# Editing an antibody against a bacterial cold-shock domain

This site on a bacterial cold-shock domain (CSD) protein poses a problem of mixed chemistry. Exposed phenylalanine rings lie on its strands, with lysines and acidic residues around them. A binder has to cover an oily surface while accommodating charged neighbours that are costly to remove from water.

Target sequence: MAKSKGTVKFFNSQKGFGFITPDSGGKELFVHVNSLEGGTVSLSEGQKVEYDEEEGRKGPEAKNVQGL

Starting antibody Fv: VH: QVQLVQSGAEVKKPGASVKVSCKASGYTFTDYIMNWMRQAPGQGLEWMGWILVSYDLTTYADKFQGRVTFTLDTSISTAYMELSRLRSDDTAVYYCARTDQRNPYSGPIDIWGQGTLVTVSS VL: DVVMTQSPLSLPVTLGQPASISCRSSQSLLNDRGVELLHWYLQKPGQSPQLLIYEASKRASGVPDRFSGSGSGTDFTLKISRVEAEDVGVYYCMQTVNVTRTFGQGTKLEIK

All structures and binding outcomes here are computer predictions, not measurements. H: and L: mark the antibody's heavy and light chains, and residues without a prefix belong to the target. Numbering runs sequentially along each chain and follows no antibody convention.

At the start, H:Leu52 and H:Leu57 of CDR-H2 lie against Phe17 and Phe30, H:Pro104 of CDR-H3 meets Phe19, and L:Val99 of CDR-L3 touches Phe10.

## Mutant 1: H:tyrosine 105 to phenylalanine

H:Tyr105 in CDR-H3 rests against Lys9, Phe10 and Phe19 and hydrogen-bonds to the Lys9 backbone. The phenylalanine variant is predicted to be affinity-enhancing and becomes the running best.

The new ring touches Lys9, Phe19 and Glu28, and the hydrogen bond is gone. The hydroxyl may have cost more to take out of water than its bond repaid.

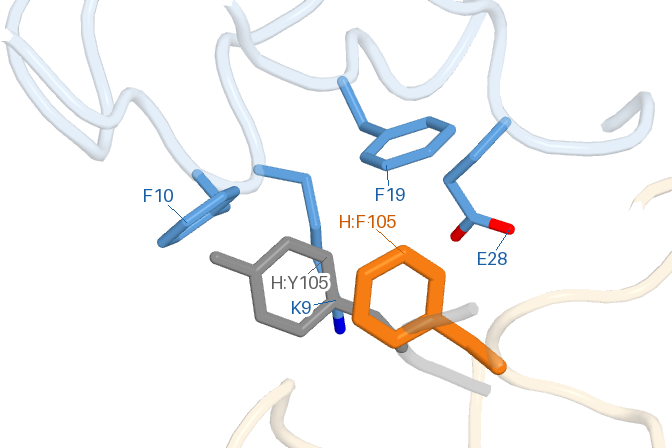
H:tyrosine 105 to phenylalanine, with the old side chain gray, the new one orange, and target Lys9, Phe10, Phe19 and Glu28 blue. The close-ups each come from a single predicted structure, whose polar contacts are dashed; the text follows the consensus of the predictions, so the two can differ.

## Mutant 2: H:leucine 57 to tyrosine

This edit puts a large aromatic side chain where H:Leu57 meets Phe17 and Phe30. Predicted affinity for the target is greatly reduced, and leucine stays.

The complex cannot be modelled reliably, so there are no new contacts to read. Tyrosine may be too long or too polar for this spot.

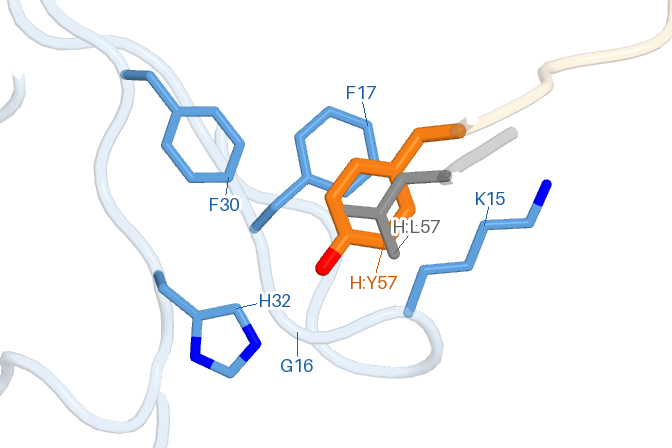
H:leucine 57 to tyrosine, with target Lys15, Phe17, Phe30 and His32.

## Mutant 3: H:leucine 57 to valine

Valine shortens the side chain that spans Phe17 and Phe30 while keeping it nonpolar. Following this edit, the modelled complex is less stable, and the running best stands.

H:Val57 reaches only Phe17. Nearby, hydrogen bonds to Glu61 and Lys15 disappear as others form to the target backbone. Leucine's extra reach probably matters.

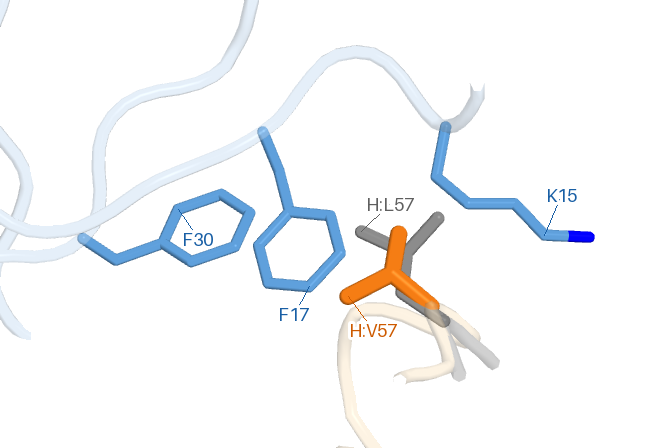
H:leucine 57 to valine, beside target Lys15, Phe17 and Phe30.

## Mutant 4: H:phenylalanine 105 to isoleucine

H:Phe105 contacts Lys9, Phe19 and Glu28. If its ring is replaced by branched isoleucine, binding is expected to be comparable, so phenylalanine remains.

Isoleucine touches the same residues. Elsewhere, H:Ser106 gains hydrogen bonds to Glu28, and H:Arg102 loses a salt bridge with Glu55. The tie suggests that nonpolar bulk matters more here than aromaticity.

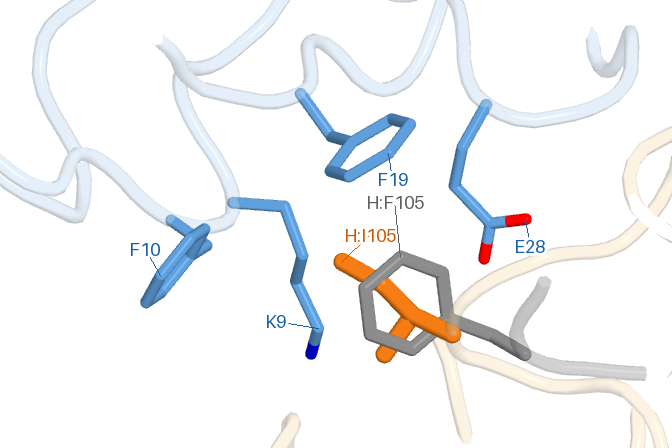
H:phenylalanine 105 to isoleucine, with target Lys9, Phe10, Phe19 and Glu28.

## Mutant 5: H:threonine 58 to glutamine

H:Thr58 in CDR-H2 hydrogen-bonds to Lys15, on a target loop. The glutamine variant is computed to be affinity-enhancing, and the edit joins H:Phe105 in the running best.

Glutamine also bonds to Lys15, so the contacts do not explain the gain. A longer, more flexible polar residue may accommodate the lysine more easily.

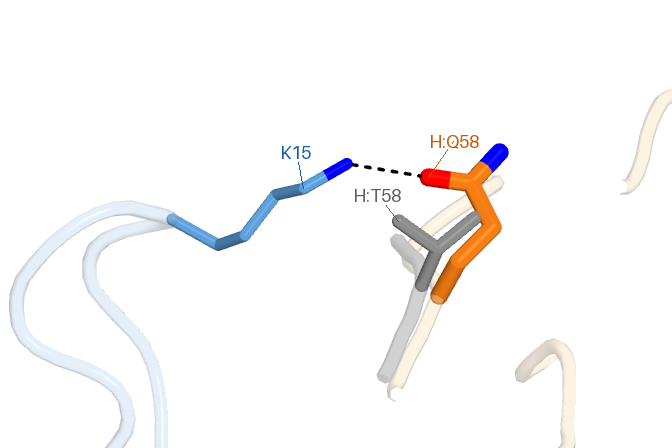
H:threonine 58 to glutamine, beside target Lys15.

## Mutant 6: H:phenylalanine 105 to histidine

Histidine brings a smaller, polar ring to the position touching Lys9, Phe19 and Glu28. Modelled affinity after this edit is sharply reduced, and the running best keeps phenylalanine.

No dependable binding arrangement emerges. Since isoleucine is tolerated, a plausible cause is the cost of burying histidine's ring nitrogens against a largely nonpolar surface.

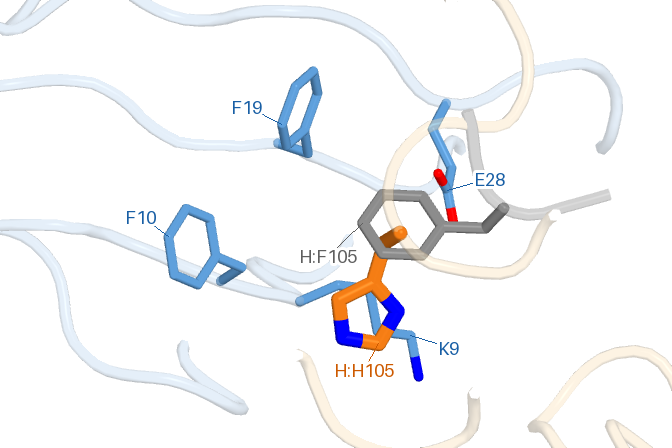
H:phenylalanine 105 to histidine, among target Lys9, Phe10, Phe19 and Glu28.

## Mutant 7: H:asparagine 103 to serine

H:Asn103 in CDR-H3 lies against Lys27 and hydrogen-bonds to it. Following the change to serine, the complex is predicted to be about equally stable, and the edit is not carried forward.

Serine keeps a hydrogen bond but gives up the packing, which suggests that asparagine's extra surface contributes little.

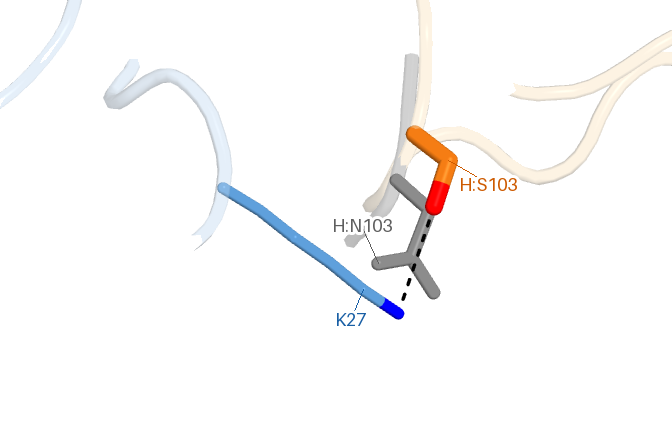
H:asparagine 103 to serine, next to target Lys27.

## Mutant 8: L:valine 99 to aspartate

L:Val99 sets a small hydrocarbon side chain against Phe10. If it becomes aspartate, predicted binding is far poorer, so valine stays.

Aspartate still touches Phe10, and L:Arg33 gains a hydrogen bond to the Pro22 backbone. Touching is not always favorable, however: a carboxylate against a phenyl ring probably sheds water with little in return.

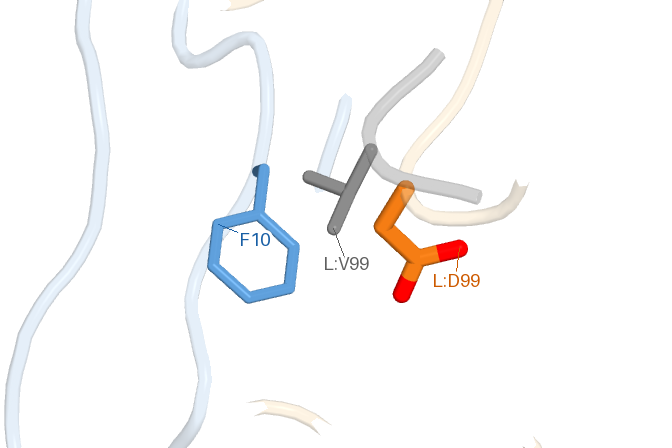
L:valine 99 to aspartate, beside target Phe10.

## Mutant 9: H:phenylalanine 105 to tyrosine

With H:Gln58 now present, this edit returns the hydroxyl to the ring that meets Lys9, Phe19 and Glu28. The variant is predicted to be affinity-lowering and is set aside.

Tyrosine keeps those neighbours but makes no hydrogen bond to the target. An unpaired hydroxyl would fit this position's apparent preference for phenylalanine and isoleucine over more polar residues.

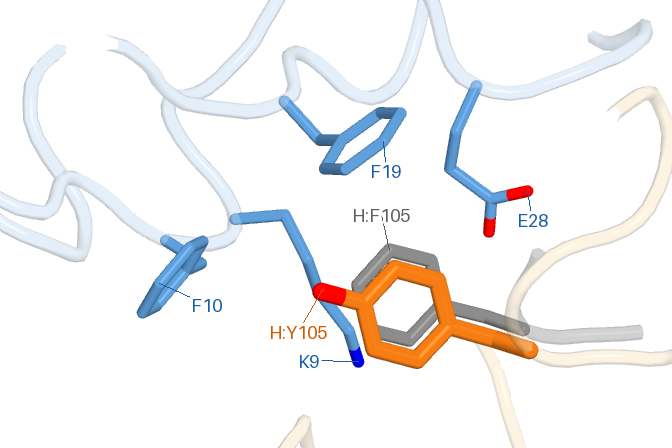
H:phenylalanine 105 to tyrosine, with target Lys9, Phe10, Phe19 and Glu28.

## Mutant 10: H:leucine 57 to valine, alongside H:Gln58

H:Leu57 still spans Phe17 and Phe30, now with glutamine as its neighbour. Following the edit to valine, the computed complex is again less stable, and leucine is retained.

The Phe30 contact is lost, this time with no other contact changing. That strengthens the inference that valine is simply too short.

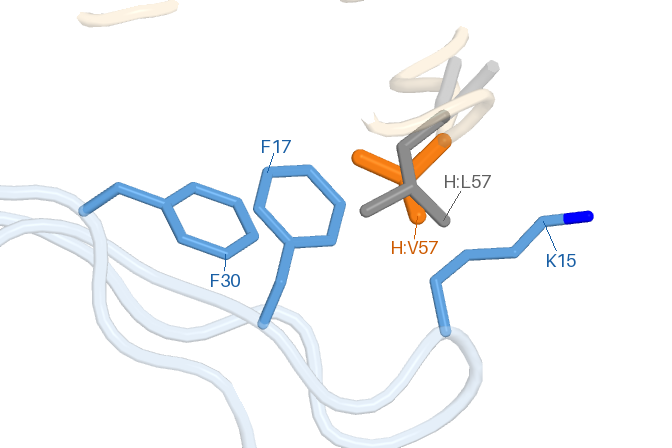
H:leucine 57 to valine, with target Lys15, Phe17 and Phe30.

## Mutant 11: H:asparagine 103 to tyrosine

H:Asn103 touches and hydrogen-bonds to Lys27. If tyrosine takes its place, binding is expected to be better, and this mutant becomes the running best.

Tyrosine gives up the hydrogen bond and lies across Gly26 and Lys27. A broad ring may suit the exposed glycine backbone and lysine's hydrocarbon stem better than asparagine or serine does. Shifts elsewhere may contribute: H:Ser54 bonds to the Lys58 backbone, and the H:Gln58 backbone bonds to Lys15. Meanwhile, H:Phe105 no longer rests against Glu28, and H:Arg102 comes close to the like charge of Lys27.

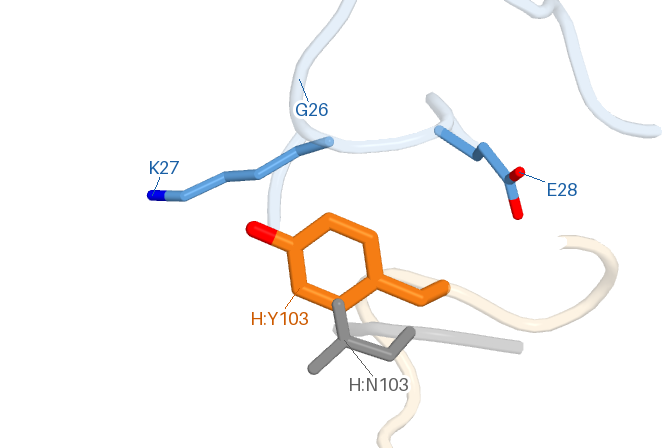
H:asparagine 103 to tyrosine, beside target Gly26, Lys27 and Glu28.

## Mutant 12: L:aspartate 32 to leucine

L:Asp32 in CDR-L1 forms a salt bridge with Lys48. The leucine variant is modelled as strongly affinity-lowering, so aspartate stays.

Leucine touches Thr7 instead. Although similar in shape to aspartate, it cannot pair with a charge, and its nonpolar contact seems a poor substitute for the bridge.

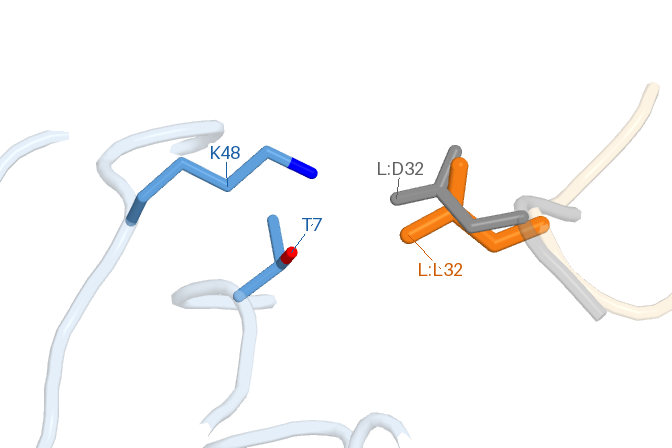
L:aspartate 32 to leucine, with target Thr7 and Lys48.

## Mutant 13: H:serine 54 to tyrosine

H:Ser54 in CDR-H2 sits against Lys58 and hydrogen-bonds to its backbone. Predicted affinity after the edit to tyrosine is much reduced, and the running best is unchanged.

Tyrosine touches Lys58 without the bond. The H:Gln58 backbone also lets go of Lys15, while H:Arg102 loses its packing with Lys27 and its backbone bond with Glu28. The bulky ring may displace the antibody enough to disturb both loops.

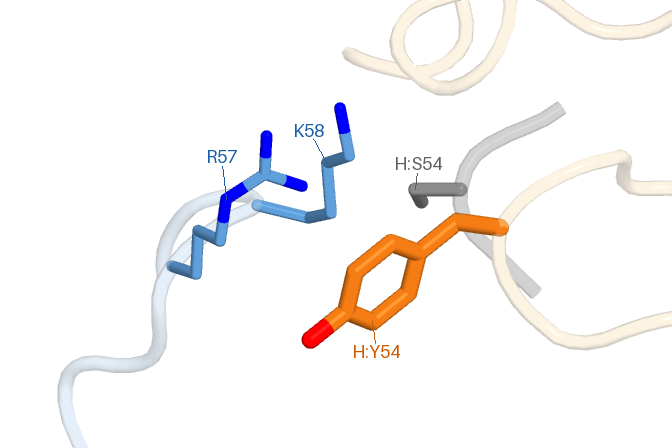
H:serine 54 to tyrosine, near target Arg57 and Lys58.

## Mutant 14: H:leucine 57 to valine, alongside H:Tyr103

In the running best, which now carries H:Tyr103, H:Leu57 continues to touch Phe17 and Phe30. Following the edit to valine, the complex is predicted to be far less stable, and leucine remains.

Valine again misses Phe30. H:Ser106 also loses a hydrogen bond to Glu28, although H:Phe105 settles back against that residue. The lost bond may help explain the larger penalty in this background.

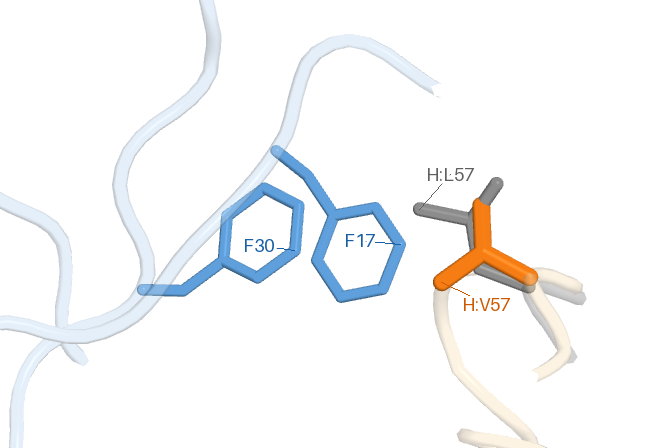
H:leucine 57 to valine, beside target Phe17 and Phe30.

## Mutant 15: H:arginine 102 to glycine

H:Arg102 in CDR-H3 touches Pro60 and the similarly charged Lys27, and its backbone hydrogen-bonds to that of Glu28. If glycine replaces it, binding is expected to be comparable, so the running best keeps arginine.

The backbone bond survives, and L:Arg33 gains bonds to the backbones of Pro22 and Gly26. These gains and the relief of charge repulsion may offset the lost packing.

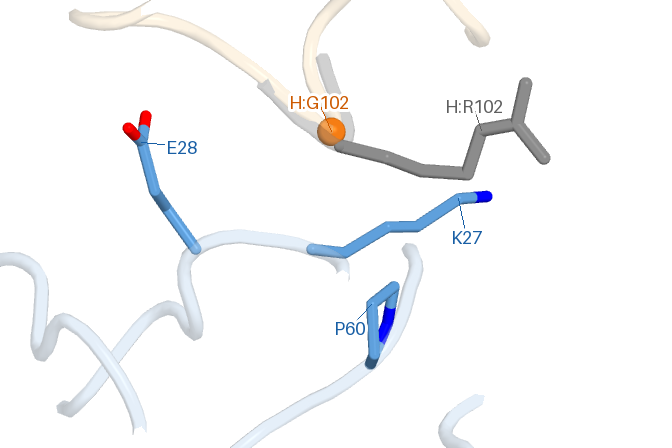
H:arginine 102 to glycine, with target Lys27, Glu28 and Pro60.

## The resulting design

The best design overall is mutant 11: VH: QVQLVQSGAEVKKPGASVKVSCKASGYTFTDYIMNWMRQAPGQGLEWMGWILVSYDLQTYADKFQGRVTFTLDTSISTAYMELSRLRSDDTAVYYCARTDQRYPFSGPIDIWGQGTLVTVSS VL: DVVMTQSPLSLPVTLGQPASISCRSSQSLLNDRGVELLHWYLQKPGQSPQLLIYEASKRASGVPDRFSGSGSGTDFTLKISRVEAEDVGVYYCMQTVNVTRTFGQGTKLEIK

It carries H:threonine 58 to glutamine, H:asparagine 103 to tyrosine and H:tyrosine 105 to phenylalanine. Its predicted binding is far better than that of the starting antibody, and its interface is modelled with confidence.

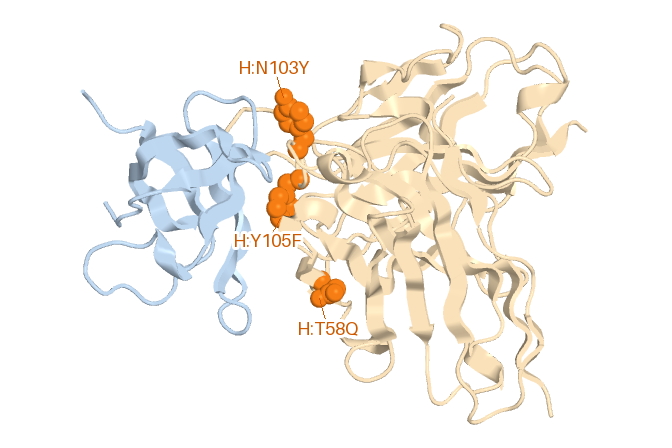
The whole final complex, with the target pale blue, the antibody pale orange, and side chains that differ from the start as orange spheres.

## What this target wants from a binder

Over the target's phenylalanines, the predictions favor nonpolar side chains of suitable size: H:Leu57 spanning Phe17 and Phe30, phenylalanine or isoleucine at H:105 against Phe19, and L:Val99 beside Phe10. H:Leu52, H:Tyr55 and H:Pro104 also cover these rings, but no edit tests them.

Around that patch, they favor acidic L:Asp32 opposite Lys48, small H:Ser54 bonding to the Lys58 backbone, H:Gln58 near Lys15, and the broad ring of H:Tyr103 over Gly26 and Lys27. H:102 bonds to Glu28 through its backbone and appears able to do without a side chain.

The changes to avoid, on these predictions, are polar rings at H:105, a shorter or much bulkier residue at H:57, a negative charge at L:99, a large ring at H:54, and loss of the salt bridge at L:32.